Biochemist: The target is ribosomal processing cysteine protease Prp from Bacillota: MIDITVMDGDKGYKSLKCAGHADYDEYGKDVVCSAVSMLVINTVNGIEKLTDTVLKVTNSNSKDGMLEVVFPNETGKDATLLIDSMILGIKNVIKQYGDGFVSLKIV

The starting antibody Fv, numbered sequentially along each chain, is: VH: EVQLVESGGVLVKPGGSLKLSCAASGFSFETHSMSWVRQTPEKRLEWVATIMSVGIITYYTDDVKGRFTVSRDNARNNLFLQMSHLRSEDTGIYYCSRSRSASYFQFWGRGTTLTVSS VL: DIQMTQSPTSLSVSVGETVTITCRISENVYNELAWYQQKEGKSPQLLVYAADELKDGVPSRFSGSGSGTQYSLKINSLQSEDFGNYYCQHYEDFPFTFGGGTKVEIK

Computed backbone of the complex, before any changes:
């Protein structure tokens, strides 16, 4: 199970957390992990390189499948759109592979 | 201190037109999706329309498509609902609501009442 | 359209009793389900989102549960201010739909 949590705020998003591993069969495991990893990493890199939103990586551990990013000033307009795009992509992965492999929570 | 104040609801004859407004404050309007939700006289809640933060992408419930247009002014923190060809079934209390990424309705205004009657 | 069946339609209960309201849904909504409370003459207010997350400021006697196609709202030790109407709503994809409502009134 890969658990993705996005924390919402009054200006923009406050944080993004991705934790865990997909328990798909041996041939499908790489597809789910790759799809989720692409969506999350591309979004974080896009925010850092293409927007003026400040971010900090507060936890990163590839062994445990952990990534935690905080936005101390919350996301601005452009970074919020990038996270909304990531959320759309993750919802499509959940629909394609079922909710037993990936969960998404916006809190 | 999120505040949503709807206005513009009145009595209108069938076939008429009306524009509802919602003034928003206490949050970054330009980063949120905004929605209109109505409550019928029978107390049923019905989602009407949603407009995404950038103001180009809109969604409507089927029975208002082609008759209603949702819009927003991010510079002045206003949400609008332009309604035309009004029917008696459009009668209800219209709420403005803040949401994130086209999701649940986080905050609701006080509502404005539309009555469509001959 | 996703059909939402809310039960019971009404409840007559005393202060201090425990109430459970159920929302049955025609399709999996992947925990994208919210509960609202509407007191007489007031606007609806969000109680629960993501099936089981309490909005800040909502008393802990409220709880949401469920998954897939069946969800519940529970009110433990009901208080006099809890009388009113309760609605479930899915937000998995457009169009969003609401349950028909449950009126909770004093016995």
């Amino acid at each position: 199970m890969i658990d993705i949590t996005v924390m919402d705020g009054d200006k923009g998003y406050k944080s993004l957390k991705c934790a865990g591993h997909a328990d798909y069969d041996e041939y499908g495991k790489d597809v789910v992990c790759s799809a989720v990893s692409m969506l999350v990493i591309n979004t974080v890199n896009g925010i850092e390189k293409l927007t003026d939103t400040v971010l900090k990586v507060t936890n990163s551990n590839s062994k445990d499948g952990m990534l935690e990013v905080v936005f101390p000033n919350e996301t601005g307009k452009d970074a919020t759109l990038l996270i909304d795009s990531m959320i759309l992509g993750i919802k499509n992965v959940i629909k394609q592979y079922g909710d037993g492999f990936v969960s998404l929570k916006i809190v | 201190e999120v505040q949503l104040v709807e206005s513009g609801g009145v009595l209108v004859k069938p076939g008429g037109s009306l524009k509802l407004s919602c003034a928003a404050s206490g949050f970054s309007f330009e980063t949120h999706s905004m929605s209109w939700v109505r409550q019928t006289p029978e107390k049923r809640l019905e989602w009407v329309a949603t407009i995404m933060s950038v103001g180009i992408i809109t969604y409507y419930t089927d029975d208002v498509k082609g008759r209603f247009t949702v819009s927003r002014d991010n510079a002045r923190n206003n949400l609008f609902l332009q309604m035309s060809h009004l029917r008696s079934e459009d009668t209800g209390i219209y709420y403005c609501s803040r949401s994130r990424s086209a999701s649940y309705f986080q905050f609701w205004g006080r509502g404005t009442t539309l009555t469509v009657s001959s | 359209d996703i059909q939402m069946t809310q039960s019971p339609t009404s409840l007559s209960v005393s202060v201090g009793e425990t109430v459970t309201i159920t929302c049955r849904i025609s399709e999996n909504v992947y925990n994208e389900l919210a509960w609202y409370q509407q007191k007489e003459g007031k606007s609806p207010q969000l109680l629960v989102y993501a099936a089981d997350e309490l909005k800040d400021g909502v008393p802990s006697r409220f709880s949401g549960s469920g998954s897939g196609t069946q969800y519940s709202l529970k009110i433990n030790s009901l208080q006099s201010e809890d009388f009113g109407n309760y609605y479930c709503q899915h937000y998995e994809d457009f169009p969003f739909t609401f349950g028909g409502g449950t009126k909770v009134e004093i016995k």

Structural biologist: The structures are computed models, so every effect on binding is predicted rather than measured.

Biochemist: What happens with VH T31E and H32R plus VL Y49F?

Structural biologist: VH Thr31 hydrogen-bonds to target Lys11's backbone, VH His32 touches target Asp10, and VL Tyr49 meets target Val107. The mutant ranks far below the start. No reliable pose emerges, so contacts cannot explain why.

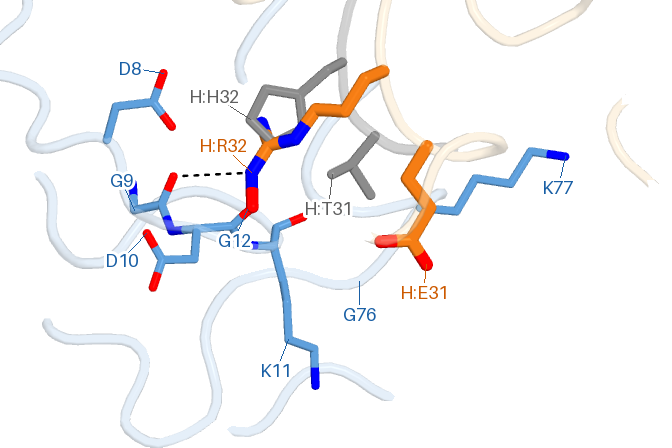
VH H32R and T31E near target Asp10 and Lys11, with old side chains gray, new ones orange and target residues blue. Only one of the repeated predictions is pictured each time, with dashes for its possible hydrogen bonds; only those that persist from model to model count as bonds in the text.

Biochemist: And VH S28T, T31V and R100N?

Structural biologist: VH Ser28 and Thr31 bond to the backbone of target Asp10 and Lys11. VH Arg100 salt-bridges target Asp8 and contacts Gly9, Gly12 and Tyr13. The rank is essentially unchanged, so the start stays. VH Thr28 preserves its contacts and VH Asn100 only touches Asp8, but VH Val31 reaches target Lys77 and Thr80, perhaps compensating.

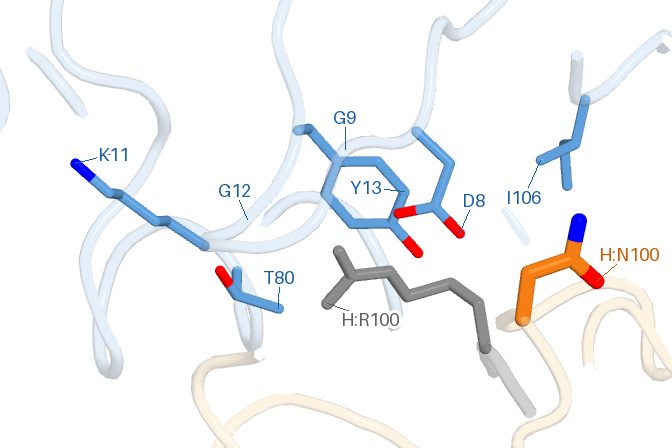
VH R100N near target Asp8 and Tyr13.

Biochemist: What about VH F27W alone?

Structural biologist: VH Phe27, in CDR-H1, rests against target Asp10. Tryptophan is predicted to impair binding greatly. The complex cannot be modelled with confidence, so crowding by the larger ring is only a guess.

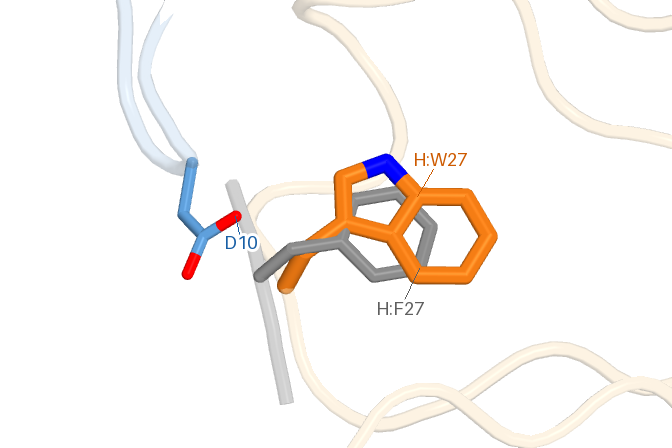
VH F27W beside target Asp10.

Biochemist: How does VH S53H fare?

Structural biologist: VH Ser53, in CDR-H2, has no consistent target contact. This mutant ranks higher and becomes the incumbent. Histidine hydrogen-bonds to target Lys77's backbone and lies against Thr80 and Leu81, probably spanning a gap to this helix that serine cannot.

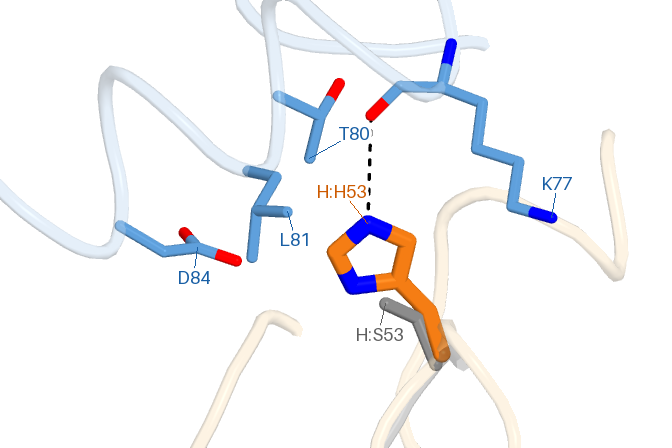
VH S53H near target Lys77, Thr80 and Leu81.

Biochemist: Suppose we add VH S101V and VL E92V?

Structural biologist: VH Ser101, in CDR-H3, grazes target Tyr13 and Asp84, while VL Glu92 salt-bridges target Lys95. The pair is predicted to stabilize the complex and is kept. VH Val101 nestles against target Asp84, Ile87 and Leu88, and VL Val92 gives up the bridge. Nonpolar packing may outweigh that loss, though neither mutation is isolated.

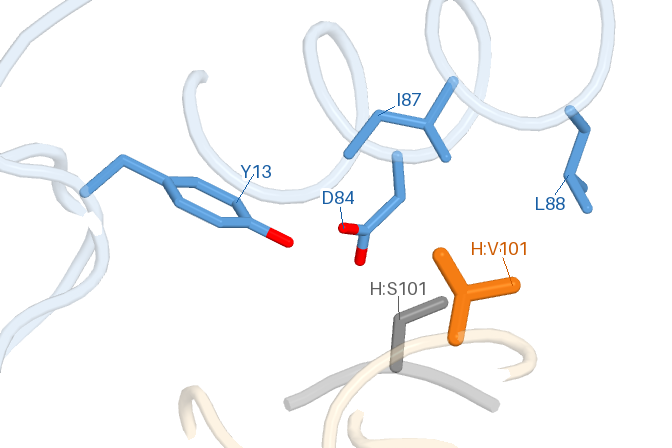
VH S101V near target Asp84, Ile87 and Leu88.

Biochemist: What of VH S28T, H32F and I56S?

Structural biologist: VH Ser28 contacts target Asp10 and Lys11, VH His32 touches Asp10 and now bonds to target Gly9's backbone, and VH Ile56 lacks a regular partner. Binding is predicted to improve, so all three carry forward. VH Thr28 keeps its contacts, VH Phe32 retains only Asp10, and VH Ser56 stays unengaged. These contacts leave the gain unexplained.

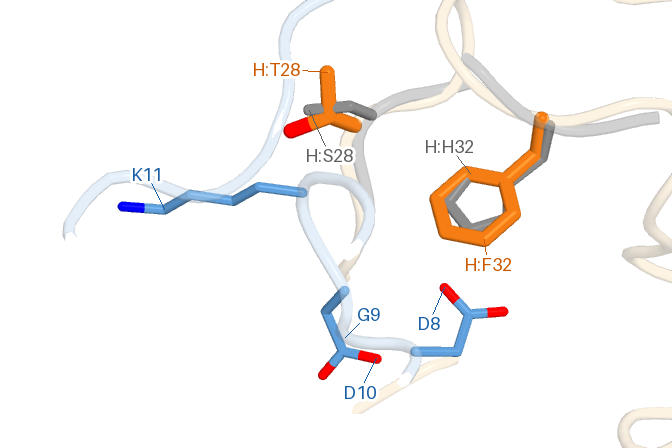
VH H32F and S28T near target Gly9, Asp10 and Lys11.

Biochemist: And VH F27Y?

Structural biologist: VH Phe27 still leans on target Asp10. The mutant ranks about level with the incumbent, which stays. Tyrosine makes the same contact, so its hydroxyl apparently adds little.

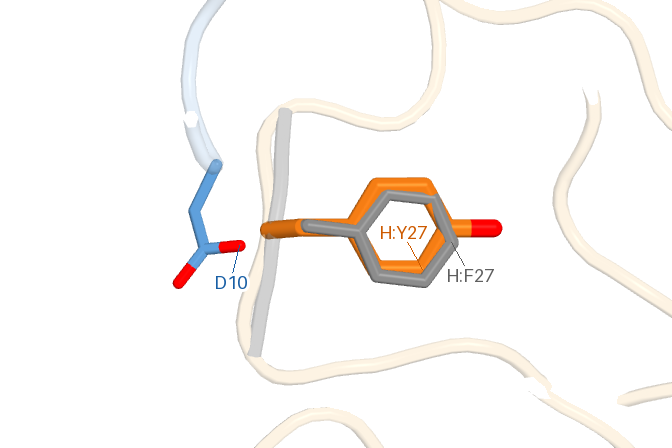
VH F27Y beside target Asp10.

Biochemist: What does VH R100N do by itself?

Structural biologist: VH Arg100, in CDR-H3, pairs with target Asp8 and lies against Tyr13. Replacing it is predicted to destabilize the complex severely. Asparagine hydrogen-bonds to both and touches target Ile106, but the salt bridge goes, as does VH His53's bond to target Lys77. The charge probably matters here, although the earlier triple mutant tolerates its loss in a different context.

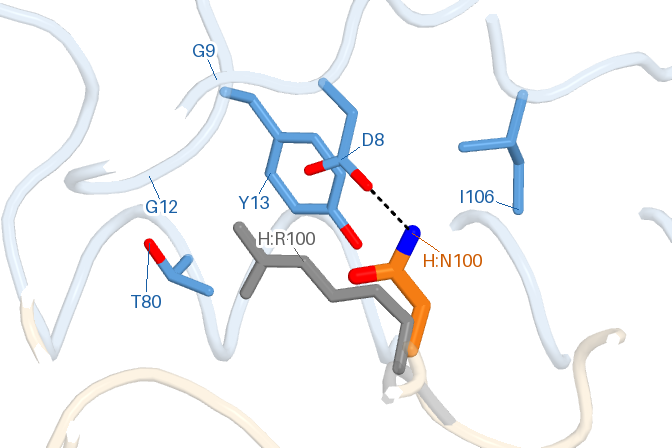
VH R100N near target Asp8, Tyr13 and Ile106.

Biochemist: How about VH F27Y, T31R and F32L?

Structural biologist: Both VH phenylalanines contact target Asp10, and VH Thr31 bonds to target Lys11's backbone. This combination ranks far lower. VH Arg31 gains a salt bridge to target Asp8, yet VH Tyr27 and Leu32 only skim Asp10, and VH His53 lets go of target Lys77. The new bridge seemingly cannot repay the lost packing.

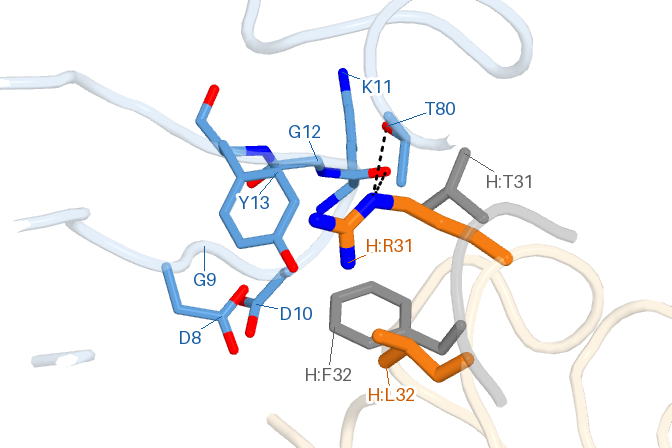
VH T31R and F32L near target Asp8, Asp10 and Lys11.

Biochemist: What happens with VL Y30R?

Structural biologist: VL Tyr30, in CDR-L1, covers target Ile94 and Lys95. Arginine is predicted to impair binding sharply. It touches both and adds target Asp99, but other contacts with target Lys77, Lys91 and Lys105 drop away. A flexible cation beside Lys95 may fit less well than a ring.

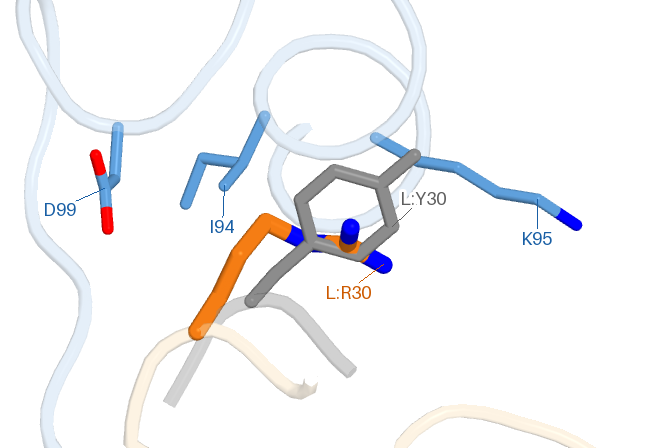
VL Y30R near target Ile94, Lys95 and Asp99.

Biochemist: And VH Y104F with VL Y91D?

Structural biologist: VH Tyr104 hydrogen-bonds to target Ile106's backbone, and VL Tyr91 uses its own backbone to bond to target Lys91. The mutant ranks lower. VL Asp91 keeps its bond, whereas VH Phe104 merely brushes Ile106. The missing hydroxyl is a plausible cause, but either mutation could contribute.

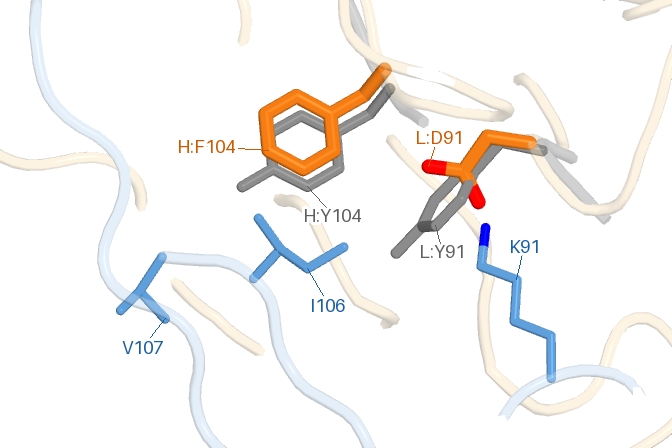
VH Y104F and VL Y91D near target Lys91 and Ile106.

Biochemist: What about VH A102L and Q106K with VL E32D and F96Y?

Structural biologist: VH Ala102's backbone bonds to target Lys91, which VL Glu32 salt-bridges. VH Gln106 and VL Phe96 have no persistent contact here. The set is predicted to improve binding and becomes the incumbent. VH Leu102 adds packing against target Leu88 and Lys91, VL Asp32 keeps the bridge, and the other two remain unengaged. VL Asp52 and Asp93 regain bridges to target Lys105 and Lys95. Fuller helix coverage may help, though the credit belongs to the set.

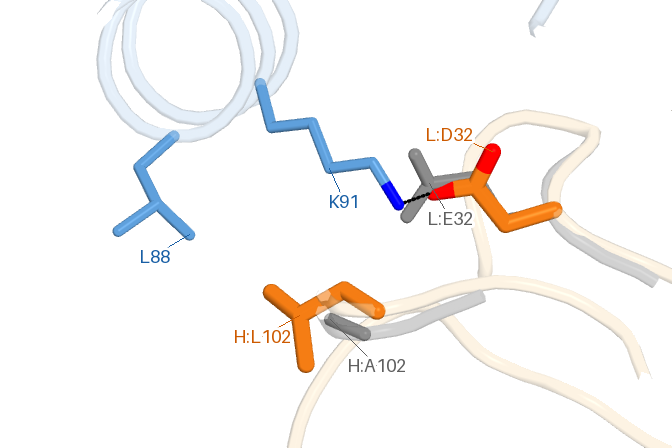
VH A102L and VL E32D near target Leu88 and Lys91.

Biochemist: Then VH F32H, R100N and Y104P with VL Y30N?

Structural biologist: VH Phe32, Arg100 and Tyr104 engage target Asp10, Asp8 and Ile106 respectively, and VL Tyr30 covers target Ile94, Lys95 and Asp99. These mutations are predicted to destabilize the complex. VH His32 and Asn100 hydrogen-bond to Asp8, but VH Pro104 disengages and VL Asn30 retains only Ile94, losses that probably outweigh the new bonds.

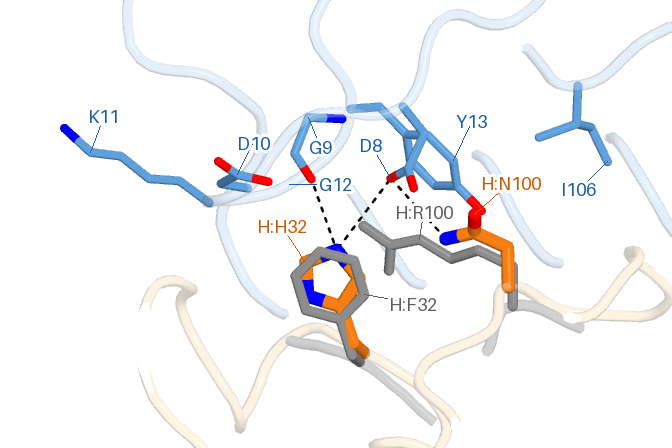
VH F32H and R100N near target Asp8, Asp10 and Tyr13.

Biochemist: How do VH T31S and F32L fare?

Structural biologist: VH Thr31 holds target Lys11's backbone, and VH Phe32 meets target Asp10. The pair ranks below the incumbent. Both replacements make only glancing contact, and CDR-H2 loses contacts with target Lys77, Thr80 and Leu81. Smaller side chains may seat both loops less snugly.

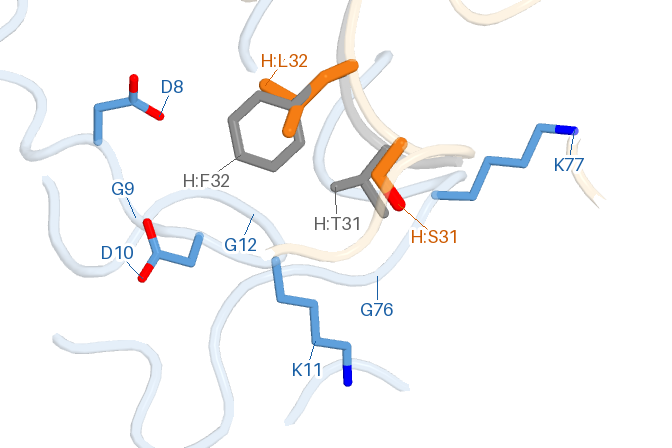
VH T31S and F32L near target Asp10, Lys11 and Lys77.

Biochemist: And VH G26V with VL Y30P, N31S and V92L?

Structural biologist: VL Tyr30 spans target Ile94, Lys95 and Asp99, while VH Gly26, VL Asn31 and VL Val92 graze target Asp10, Asp99 and Lys95 respectively. The changes are predicted to impair binding. VH Val26 adds no contact, VL Ser31 disengages, and VL Pro30 loses Lys95 as VL Leu92 settles against it. Leucine may not make up for the missing ring.

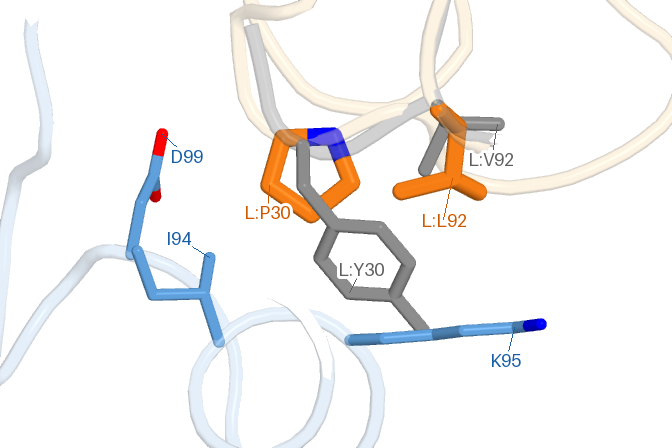
VL Y30P and V92L near target Ile94, Lys95 and Asp99.

Biochemist: What of VH T31S and H53N with VL D52N and Y91W?

Structural biologist: VH Thr31, VH His53 and VL Tyr91 hydrogen-bond to target Lys11, Lys77 and Lys91 respectively, and VL Asp52 salt-bridges target Lys105. This mutant ranks lower. VH Ser31 keeps its bond, but both asparagines lose steady contact and VL Trp91 scarcely reaches Lys91. Several losses probably add up.

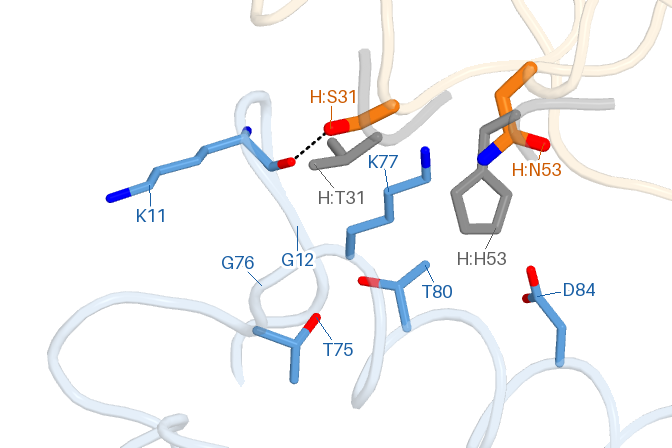
VH T31S and H53N near target Lys11, Lys77 and Thr80.

Biochemist: What do VH F27W and R100W do together?

Structural biologist: VH Phe27 touches target Asp10, and VH Arg100 bridges to target Asp8. They are predicted to destabilize the complex greatly when both are replaced. VH Trp27 still meets Asp10, while VH Trp100 hydrogen-bonds to Asp8, whose salt bridge passes to VH Lys106. Bulk or the relocated charge could be responsible.

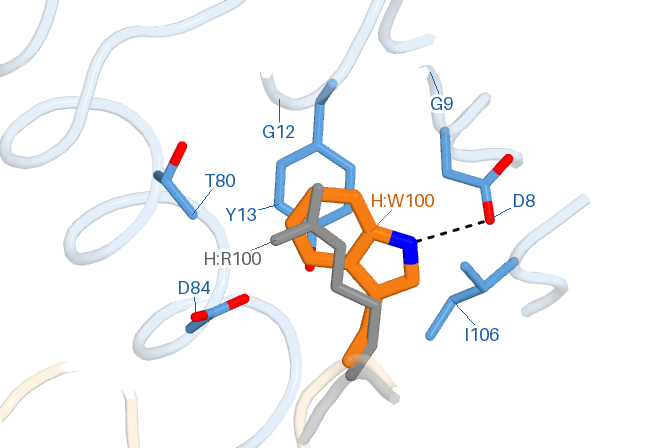
VH R100W near target Asp8, Tyr13 and Ile106.

Biochemist: And VH G26V, F32W and R100Y with VL N31T?

Structural biologist: VH Phe32 and Arg100 engage target Asp10 and Asp8, while VH Gly26 and VL Asn31 skim target Asp10 and Asp99. The mutant ranks far lower. VH Val26 and VL Thr31 remain peripheral. VH Trp32 spreads over target Lys11 to Tyr13 and VH Tyr100 bonds to Asp8, but CDR-H2 loses helix contacts, suggesting that the larger rings shift the fit.

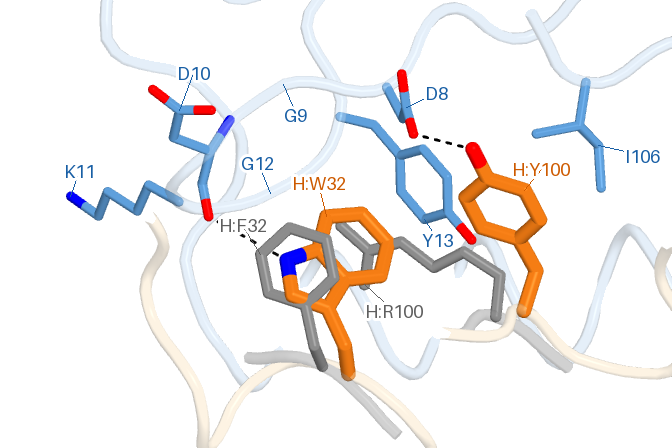
VH F32W and R100Y near target Asp8, Lys11 and Tyr13.

Biochemist: Which design is best overall?

Structural biologist: The incumbent carrying VH S28T, H32F, S53H, I56S, S101V, A102L and Q106K with VL E32D, E92V and F96Y ranks far above the start: VH: EVQLVESGGVLVKPGGSLKLSCAASGFTFETFSMSWVRQTPEKRLEWVATIMHVGSITYYTDDVKGRFTVSRDNARNNLFLQMSHLRSEDTGIYYCSRSRVLSYFKFWGRGTTLTVSS VL: DIQMTQSPTSLSVSVGETVTITCRISENVYNDLAWYQQKEGKSPQLLVYAADELKDGVPSRFSGSGSGTQYSLKINSLQSEDFGNYYCQHYVDFPYTFGGGTKVEIK

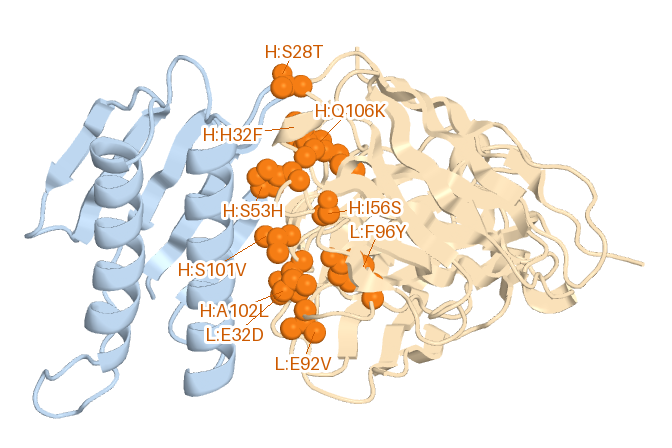
The final complex, with the target pale blue, the binder pale orange and mutated side chains as orange spheres.

Biochemist: So what does this target want from a binder?

Structural biologist: Along the target helix from Lys77 to Lys91, the predictions favor VH His53, which both packs and hydrogen-bonds, and nonpolar VH Val101 and Leu102, although only histidine's benefit is isolated. Around target Asp8 and Asp10, they favor positive VH Arg100 and Arg98, with phenylalanine at VH 32 and phenylalanine or tyrosine at VH 27. VH Thr31 and Tyr104 offer hydroxyls to the target backbone, VL Tyr30 covers target Ile94, and acidic VL residues 32, 52, 53 and 93 meet target Lys91, Lys105 and Lys95.

The predictions argue against tryptophan at VH 27, arginine at VL 30 and, in the improved designs, replacing VH Arg100. They also disfavor extra local contacts that come at the cost of CDR-H2's hold on the helix.